Engineer: The target is the bacterial competence protein ComFB: MSELQSVHNYYERPVFNHIQENYLNVGLTENQLADMACIALNRIAPRYIRHDIDMSFYMSSEEYQEIQTRVEKAVKKAFKKVKKLDGLERT

The starting antibody Fv, numbered sequentially along each chain, is: VH: QVQLQQSGTELMRPGASVKISCKAFGYTNTYFFFNWMKQRPGQGLDWIGYIDFEYGYTTNNRKFKGKATLTVDRSSSTAYMELSSLTSEDSAVYYCARSGFLDQYFRYWGQGTLVTVSA VL: DIVLTQSPTYLAVSLGQRATISCRASESLSELSADNIHWYQQKPGQPPKLLIYRLSNLQSGIPARFSGSGSRTDFTLTINPVETDDVATYYCQQSDIHSSTFGSGTKLEIK

Predicted starting complex, target first:
Amino acid sequence: MSELQSVHNYYERPVFNHIQENYLNVGLTENQLADMACIALNRIAPRYIRHDIDMSFYMSSEEYQEIQTRVEKAVKKAFKKVKKLDGLERT
Amino acid sequence: QVQLQQSGTELMRPGASVKISCKAFGYTNTYFFFNWMKQRPGQGLDWIGYIDFEYGYTTNNRKFKGKATLTVDRSSSTAYMELSSLTSEDSAVYYCARSGFLDQYFRYWGQGTLVTVSA
Amino acid sequence: DIVLTQSPTYLAVSLGQRATISCRASESLSELSADNIHWYQQKPGQPPKLLIYRLSNLQSGIPARFSGSGSRTDFTLTINPVETDDVATYYCQQSDIHSSTFGSGTKLEIK
């Protein structure tokens, strides 16, 4: 049963890192940043793995760059959605 | 804020090994790589490699295979680099830096560790 | 591995003028690979400081007089206007999933 705990979506760590590096100073609460992460991850087809090295080892430079773009776009769209909902709640 | 604190100056003799450290403070999650760079006096930067803070796997520059060994201790948020079989060519300042997984550029650097190898 | 060659090695520029620092890759970078070019400033006794990331994005806290551009084999850091605080060595970097390479460096001085 502990081996099932190792199963995870590859994109979680890249999405979390991207938000932490680029979106901490944009006027959102921690709860809103967590909502943003959920929205971003739901916009990306999940890739379930046990060991991140298995993906990194086989990843080509082109795949790496496609994944960079995919994460960036998904997080940006999630940010816009969270900002829109924040504006509606204030009205 | 994120801070990286490196261990102090090392004065070494040829043939010895040295282990230097880089401790992360501030944003303490595991969502990053520790990277290491070498800079000889008055010269440019050589990337040595990185280590995944959470899982401990490494990617090393071919130039440093057999020279540099990277490890991490998650409980102390500390990365280590061991340099083996030291020669005068290993005399340099060594920097650690954090990067993301997909954005491998360096916003946060340690202060550097001077390693001097002399007979 | 990609080799990054910077030119000039030494650059002397008058205050208020434009400085242009070149970084040339040993092989042509695809459009997406070119986005993984970054620039650093380093002053004596200090670690490098990130100026520009992913070709042209200005790092937070860096003055707008710094800019980056380029494609394929030829990349440029521009400082306009040059100020006394800009006396430093500048490095380009190319990053990929399995490697990272720094340029040879350019030392900027004030005439």
């Amino acid at each position: 049963m502990s081996e099932l705990q190792s199963v995870h979506n590859y994109y979680e760590r890249p999405v979390f890192n991207h938000i932490q590096e680029n979106y901490l100073n944009v006027g959102l609460t921690e709860n809103q940043l967590a909502d943003m992460a959920c929205i971003a991850l739901n916009r990306i087809a999940p890739r379930y793995i046990r060991h991140d090295i298995d993906m990194s080892f086989y990843m080509s430079s082109e795949e790496y760059q496609e994944i960079q773009t995919r994460v960036e776009k998904a997080v940006k769209k999630a940010f816009k959605k969270v900002k829109k909902l924040d504006g509606l709640e204030r009205t | 804020q994120v801070q990286l604190q490196q261990s102090g100056t090392e004065l070494m003799r040829p043939g010895a090994s040295v282990k230097i450290s880089c401790k992360a403070f501030g944003y303490t999650n595991t969502y990053f790589f520790f990277n290491w760079m070498k800079q000889r006096p008055g010269q440019g930067l050589d990337w040595i490699g990185y280590i995944d803070f959470e899982y401990g796997y490494t990617t090393n520059n071919r130039k440093f295979k057999g020279k540099a060994t990277l490890t991490v201790d998650r409980s102390s948020s500390t990365a280590y680099m061991e340099l083996s079989s030291l020669t005068s060519e290993d005399s340099a300042v060594y920097y650690c830096a954090r990067s993301g997984f997909l954005d491998q550029y360096f916003r946060y650097w340690g202060q550097g560790t001077l390693v001097t190898v002399s007979a | 591995d990609i080799v990054l060659t910077q030119s000039p090695t030494y650059l002397a520029v008058s205050l208020g003028q434009r400085a242009t620092i070149s970084c040339r890759a040993s092989e042509s970078l695809s459009e997406l690979s070119a986005d993984n070019i970054h620039w650093y400033q380093q002053k004596p006794g200090q670690p490098p400081k990130l100026l520009i990331y992913r070709l042209s994005n200005l790092q937070s806290g860096i003055p707008a007089r710094f800019s980056g551009s380029g494609s394929r084999t030829d990349f440029t850091l521009t400082i306009n206007p040059v100020e006394t605080d800009d006396v430093a060595t500048y490095y380009c970097q190319q990053s990929d999933i399995h490697s990272s390479t720094f340029g040879s460096g350019t030392k900027l001085e004030i005439k």

Analyst: All the structures and outcomes here are computed predictions, and none is a measurement.

Engineer: What does heavy Q104F do?

Analyst: It ranks higher and becomes the current lead. The glutamine in CDR-H3 only grazes target Y64, whereas phenylalanine rests against it, and light R54 also settles against target Q68. An aromatic ring probably covers the tyrosine's flat face better than a polar amide does.

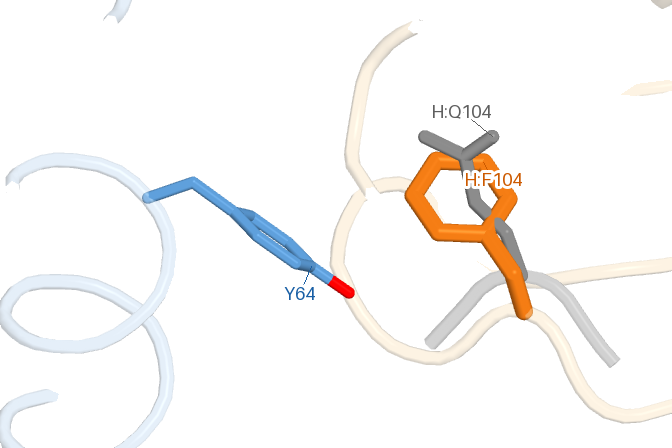
Heavy Q104F beside target Y64, with the old side chain gray, the new one orange and target residues blue. Dashes in these pictures mark polar contacts in a single prediction; some don't hold up in repeat predictions, and the text doesn't count them.

Engineer: And heavy Y31H?

Analyst: That mutant ranks far lower. In CDR-H1, the tyrosine lies against target F16 and N17, and its backbone hydrogen-bonds to N17. With histidine, no reliable binding arrangement is predicted. The smaller, more polar ring may cover this patch too poorly.

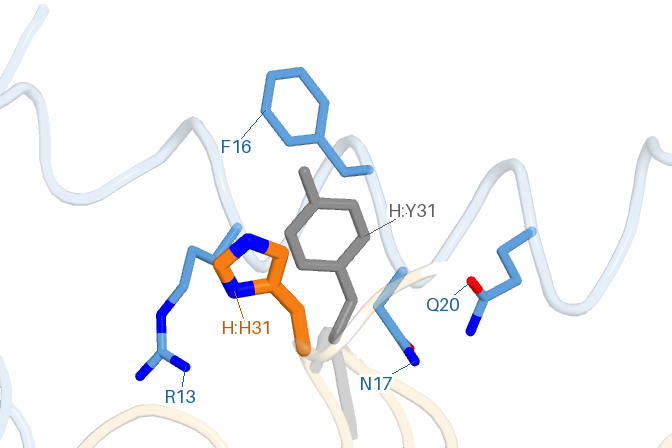
Heavy Y31H overlaid on the lead's pose, near target R13, F16, N17 and Q20.

Engineer: How does heavy Y57R fare?

Analyst: Far lower than the current lead. This CDR-H2 tyrosine leans on target D52 and I53, while arginine merely brushes I53 and S56. Light H98 also loses its hydrogen bond to the target S56 backbone. A flexible, charged chain seems a poor substitute for a ring beside isoleucine.

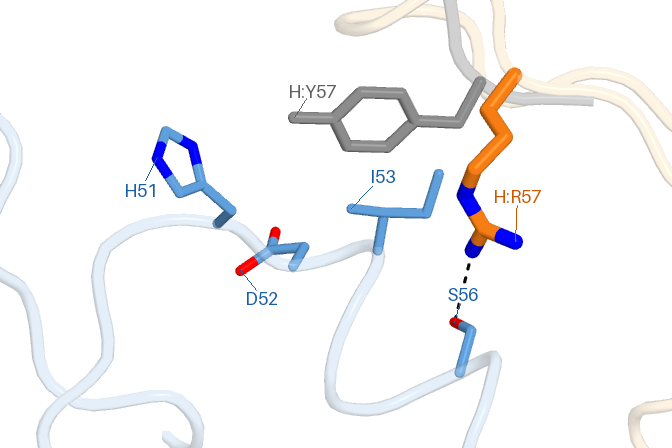
Heavy Y57R with target H51, D52, I53 and S56.

Engineer: What about heavy D103Y + light L32Y + light S33E + light H98N?

Analyst: Together they rank lower. Heavy 103 trades a hydrogen bond to target H18 for contact with Q68 and a hydrogen bond to E72. Light Y32 still meets target Q65, but light E33 loses the serine's bond to it, and light N98 gives up the hold on target S56 and F57.

Heavy L102 gains target H18 but leaves Y64 and I67, heavy F101 gains a backbone bond to target N17, and heavy R107 loses its bond to target N22. The losses may outweigh the gains, though no single edit can be blamed.

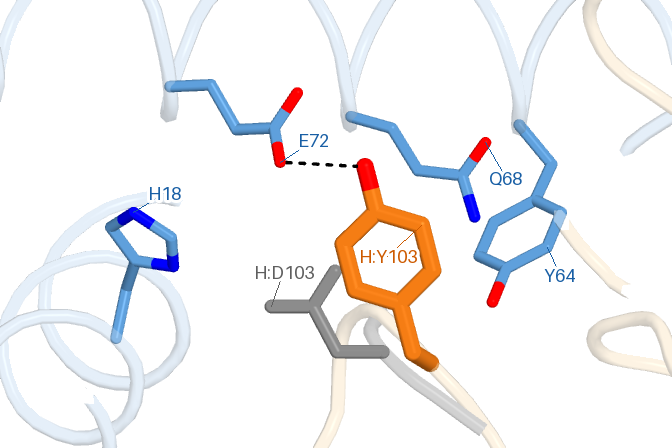
Heavy D103Y among target H18, Y64, Q68 and E72.

Engineer: Suppose we take heavy Y31H + heavy F104D + light S33K + light S95N.

Analyst: The mutant ranks far lower, and its placement is uncertain. It replaces the rings against target F16 and Y64, the serine bonded to target Q65, and another serine that skims Y64. Heavy Y31H is already damaging alone, so we learn little about the others.

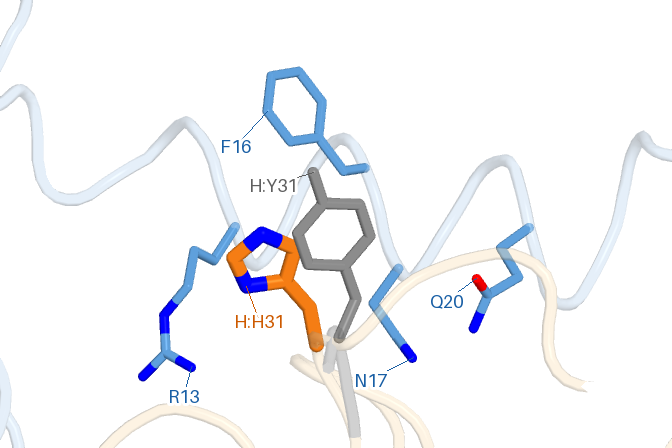
Heavy Y31H superimposed on the lead's pose, with target R13, F16, N17 and Q20.

Engineer: What happens with light L32G?

Analyst: The ranking stays about level, so the current lead stands. This CDR-L1 leucine touches target Q65, and glycine makes no lasting contact. Apparently a greasy side chain against that polar residue contributes little.

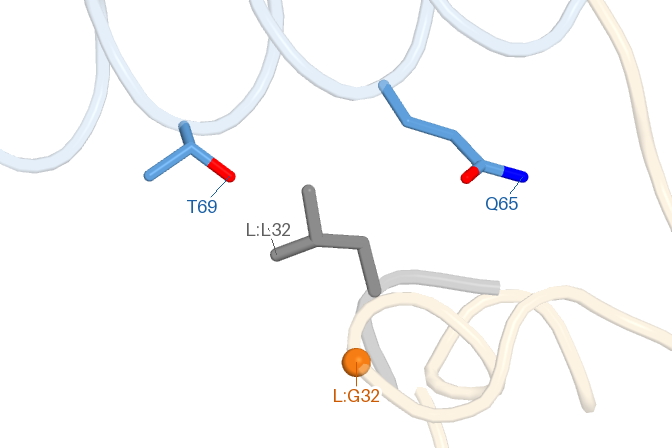
Light L32G near target Q65 and T69.

Engineer: And light R54T?

Analyst: It ranks lower. The CDR-L2 arginine lies along target Q68 and forms a salt bridge with E72. Threonine is short and uncharged and keeps neither contact, which suggests that reach and positive charge matter here.

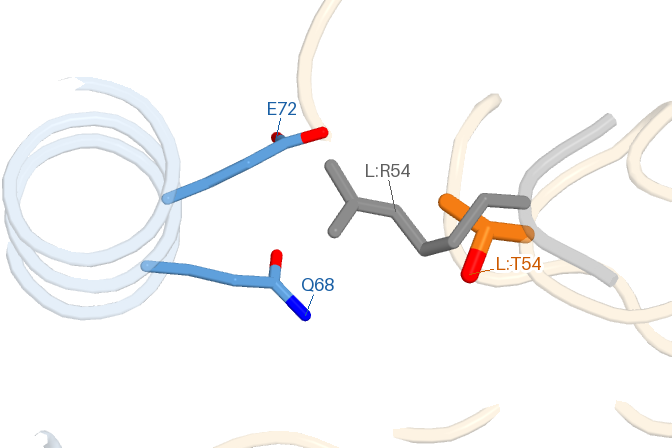
Light R54T with target Q68 and E72.

Engineer: Where does heavy F101L land?

Analyst: Roughly level with the current lead, which we keep. Phenylalanine in CDR-H3 contacts target R13, P14 and N17. Leucine retains R13 and P14, and light R54 picks up a hydrogen bond to target Q68. A nonpolar side chain seems sufficient here, even without a ring.

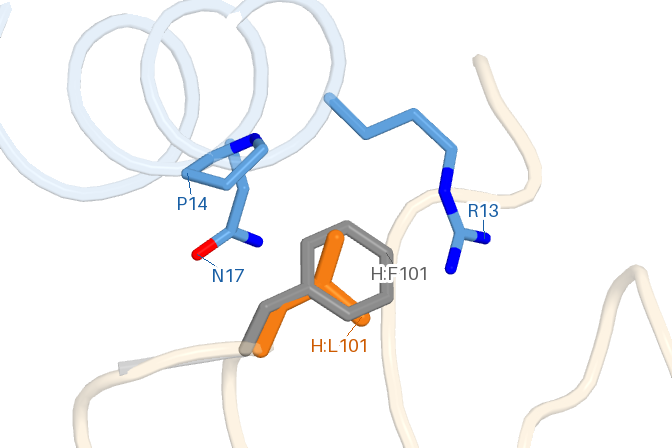
Heavy F101L against target R13, P14 and N17.

Engineer: How about heavy Y31R + heavy E54I + heavy F101W + light I97V?

Analyst: This ranks far lower, with no dependable model of the complex. The edits remove the tyrosine on target F16 and a salt bridge to target R13, enlarge the ring over target P14, and shorten the side chain on target Y64. Any of these could contribute.

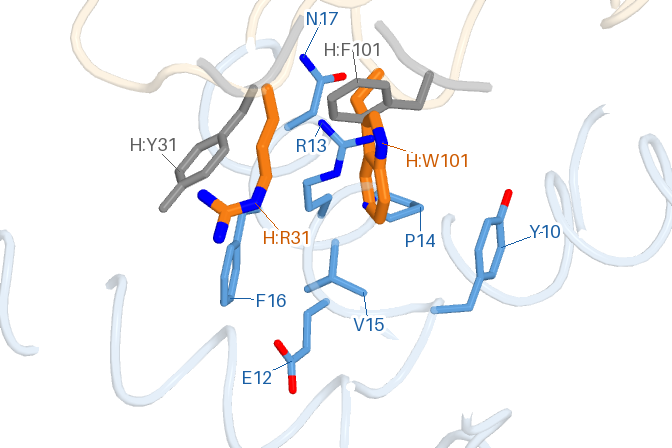
Heavy F101W and Y31R placed on the lead's pose, around target R13, P14, F16 and N17.

Engineer: What comes of heavy T30N + heavy Y31D + light D96S + light I97Y?

Analyst: A far lower rank, and the antibody has no convincing position. In the current lead, heavy T30 only skims target R13, while in CDR-L3 light D96 hydrogen-bonds to target S61 and light I97 meets target Y64. Aspartate at heavy 31 plausibly suits target F16 badly, but its effect isn't isolated.

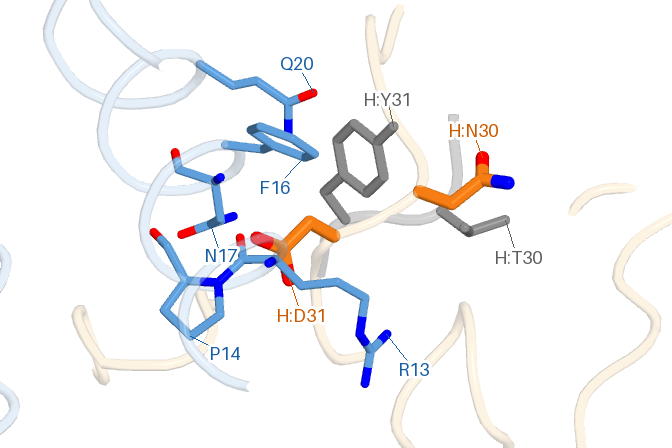
Heavy Y31D and T30N overlaid on the lead's pose, near target R13, F16, N17 and Q20.

Engineer: Take heavy Y31F + heavy D52W + heavy Y55F + light S33D.

Analyst: That combination ranks far lower, and the predicted docking is unreliable. Heavy D52W removes a salt bridge to target R13 and adds bulk, heavy Y55F alters a ring against that same arginine, and light S33D replaces a hydrogen-bond partner of target Q65. We can't tell whether phenylalanine alone would serve at heavy 31.

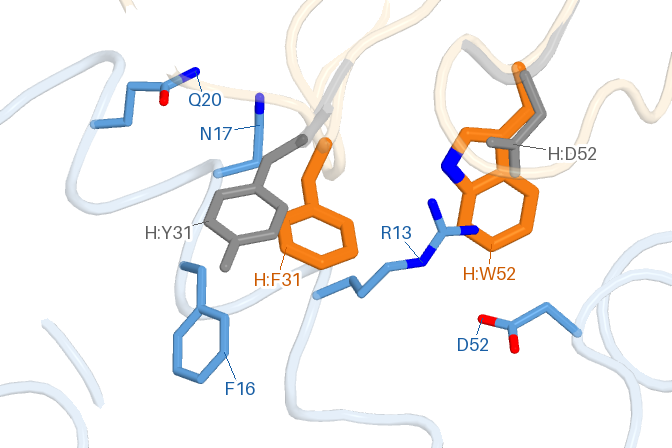
Heavy Y31F and D52W set on the lead's pose, with target R13, F16, N17 and D52.

Engineer: What does heavy G100S do?

Analyst: It ranks far lower. This CDR-H3 glycine scarcely reaches target N17, yet with serine no trustworthy complex emerges. The contacts don't explain that. Perhaps the loop needs a backbone shape that favors glycine, or has no room for a side chain.

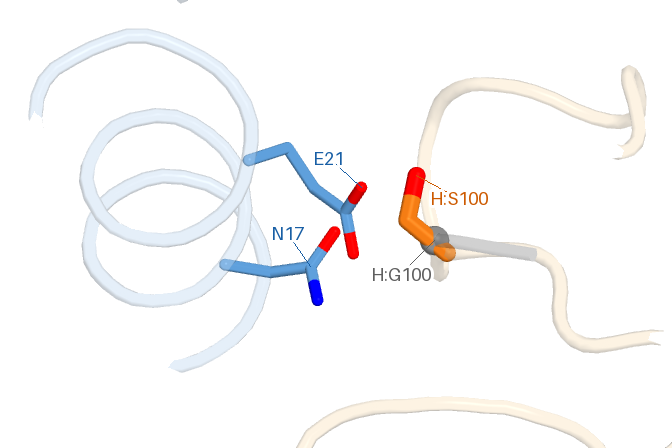
Heavy G100S near target N17 and E21.

Engineer: And heavy Y31A + heavy R107E + light N36D + light I97V?

Analyst: The rank is far lower, with the binding arrangement unresolved. In the current lead, heavy R107 forms a salt bridge with target E21 and hydrogen-bonds to its backbone and to N22, so glutamate there could be repelled. The mutant also strips the ring from heavy 31, changes the light N36 amide bonded to target Q68, and trims light I97 beside target Y64. Their effects can't be separated.

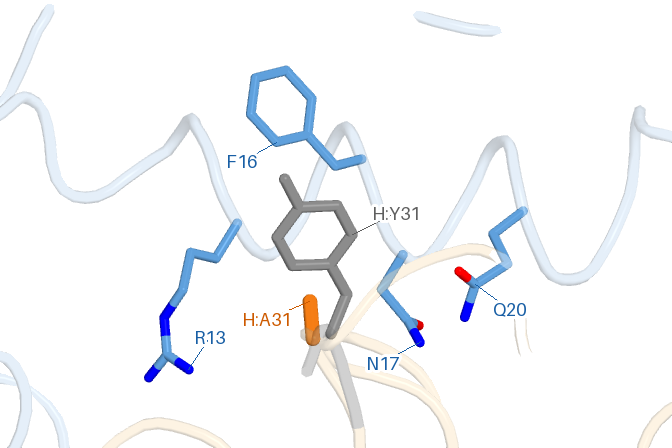
Heavy Y31A superimposed on the lead's pose, beside target R13, F16, N17 and Q20.

Engineer: How does heavy N29D + heavy Y57R + heavy F101L + heavy D103I compare?

Analyst: It ranks lower. Heavy 29 still touches target Q20 but loses its hydrogen bond, heavy 57 moves from target D52 and I53 to D54, and heavy I103 gives up the bond to target H18 for glancing contacts. Heavy L101 and T30 gain backbone bonds to target N17 and R13, respectively. Heavy R107, light R54 and light H98 each lose a contact.

Heavy Y57R is a plausible culprit, although it does more harm alone, so these effects don't seem simply to add up.

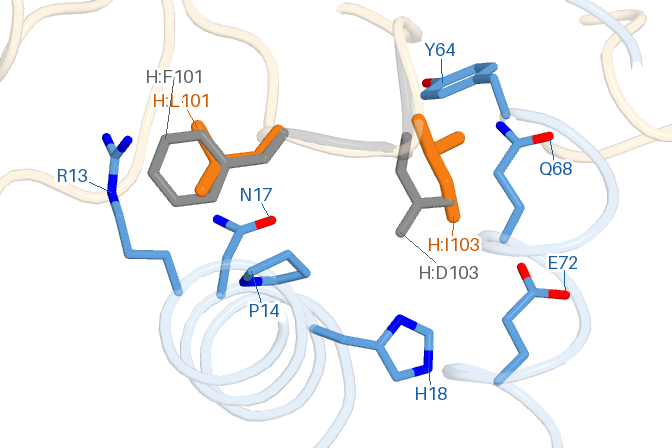
Heavy F101L and D103I with target R13, P14, N17, H18, Y64, Q68 and E72.

Engineer: What about heavy D103F?

Analyst: This ranks higher and takes over as the current lead. Aspartate hydrogen-bonds to target H18, whereas phenylalanine nestles against H18, Q68 and E72. Light S33 loses its bond to target Q65, and light R54 leaves Q68.

The ring probably gains by bridging two target helices while removing a negative charge near E72. Tyrosine and isoleucine appear here only alongside other edits, so their own merits remain open.

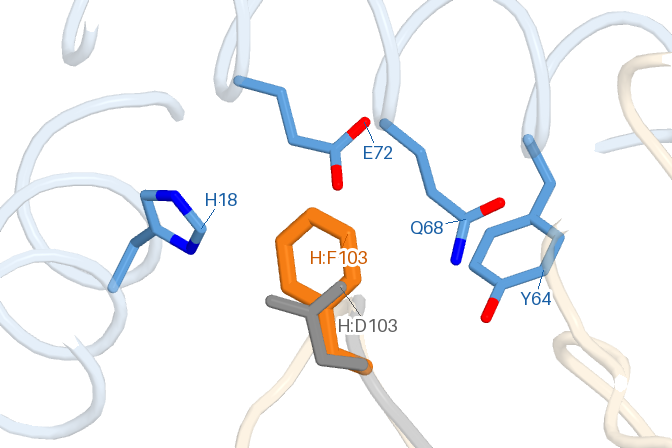
Heavy D103F among target H18, Y64, Q68 and E72.

Engineer: Consider heavy N29D + heavy G100F + heavy F103I + light R54A.

Analyst: That mutant ranks far lower and yields no credible placement. It changes the hydrogen-bond partner of target Q20, removes the bridging ring and deletes a salt bridge to target E72. It also puts a large side chain at heavy 100, where even serine is poorly tolerated. Several causes are possible.

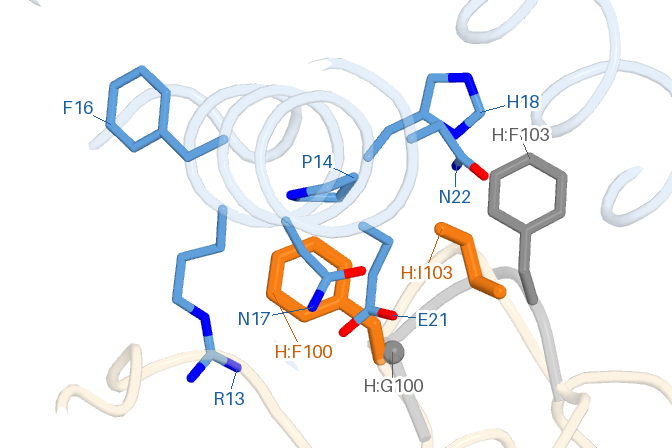
Heavy F103I and G100F overlaid on the lead's pose, around target P14, N17, H18, E21 and N22.

Engineer: What happens with light L32P?

Analyst: Its rank is essentially unchanged, and the current lead stays. Proline makes only faint contact with target Q65, where leucine sits against it. As with glycine, the position seems forgiving.

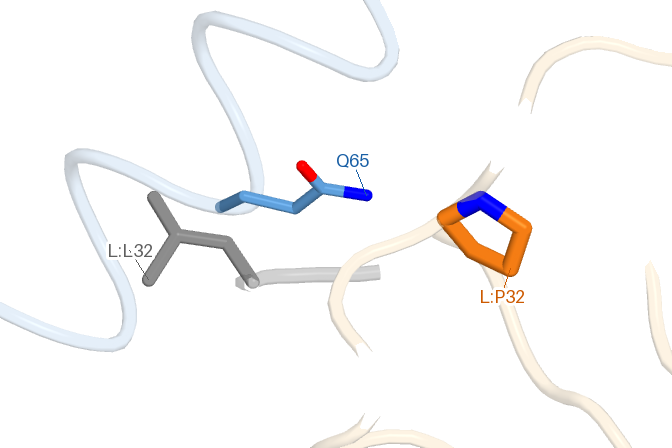
Light L32P beside target Q65, with the earlier binder laid onto the new pose.

Engineer: And light L32P + light D35E + light N57R + light H98S?

Analyst: These rank higher, and all are carried into the current lead. Light N57 in CDR-L2 has no stable target contact, but arginine there forms a salt bridge with target E72. Light P32 rests on target Q65, and light 35 has no persistent contact before or after. Light S98 gives up the histidine's contact with target F57 and its bond to the M59 backbone, while light I97 gains target S56.

The new salt bridge is a plausible source of the improvement, but it isn't isolated.

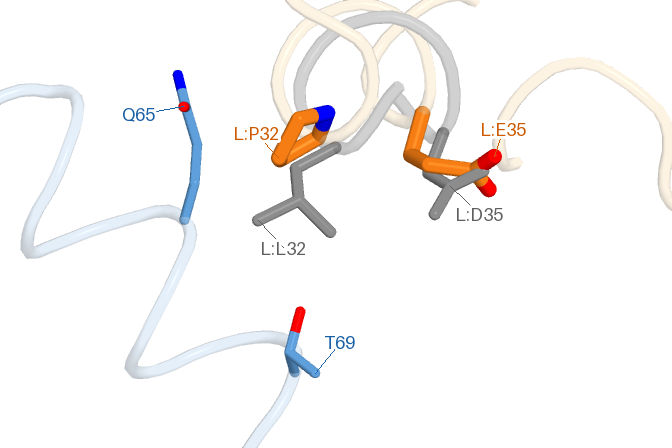
Light L32P and D35E near target Q65 and T69.

Engineer: Which design is best overall?

Analyst: That one, carrying heavy D103F + heavy Q104F + light L32P + light D35E + light N57R + light H98S. It ranks far higher than the start, and its interface is predicted with confidence: VH: QVQLQQSGTELMRPGASVKISCKAFGYTNTYFFFNWMKQRPGQGLDWIGYIDFEYGYTTNNRKFKGKATLTVDRSSSTAYMELSSLTSEDSAVYYCARSGFLFFYFRYWGQGTLVTVSA VL: DIVLTQSPTYLAVSLGQRATISCRASESLSEPSAENIHWYQQKPGQPPKLLIYRLSRLQSGIPARFSGSGSRTDFTLTINPVETDDVATYYCQQSDISSSTFGSGTKLEIK

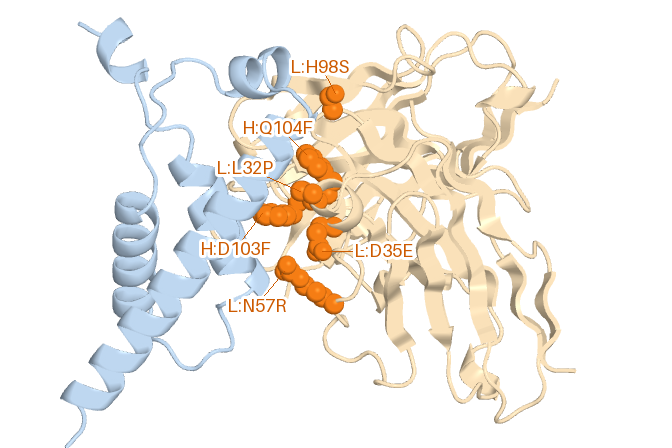
The final complex, with the target pale blue, the binder pale orange and side chains that differ from the start as orange spheres.

Engineer: So what does ComFB want from a binder?

Analyst: The predictions favor a nonpolar CDR-H3 laid across two target helices. Heavy 101 takes phenylalanine or leucine over target R13 and P14, and heavy L102 contacts target P14, Y64, I67 and V71. Phenylalanine is favored at heavy 103, against target H18, Q68 and E72, and at heavy 104, against target Y64. Tyrosine is preferred at heavy 31, on target F16 and N17, and at heavy 57, on target D52 and I53.

Around that core, the models favor complementary charges: heavy D52 and E54 for target R13, heavy R98 and R107 for target E21, and light R54 and R57 for target E72. Only light R54 among these is changed on its own. Light 32 tolerates leucine, glycine or proline.

The predictions argue against replacing the glycine at heavy 100, putting histidine at heavy 31 or arginine at heavy 57, and giving up the long, positive side chain at light 54.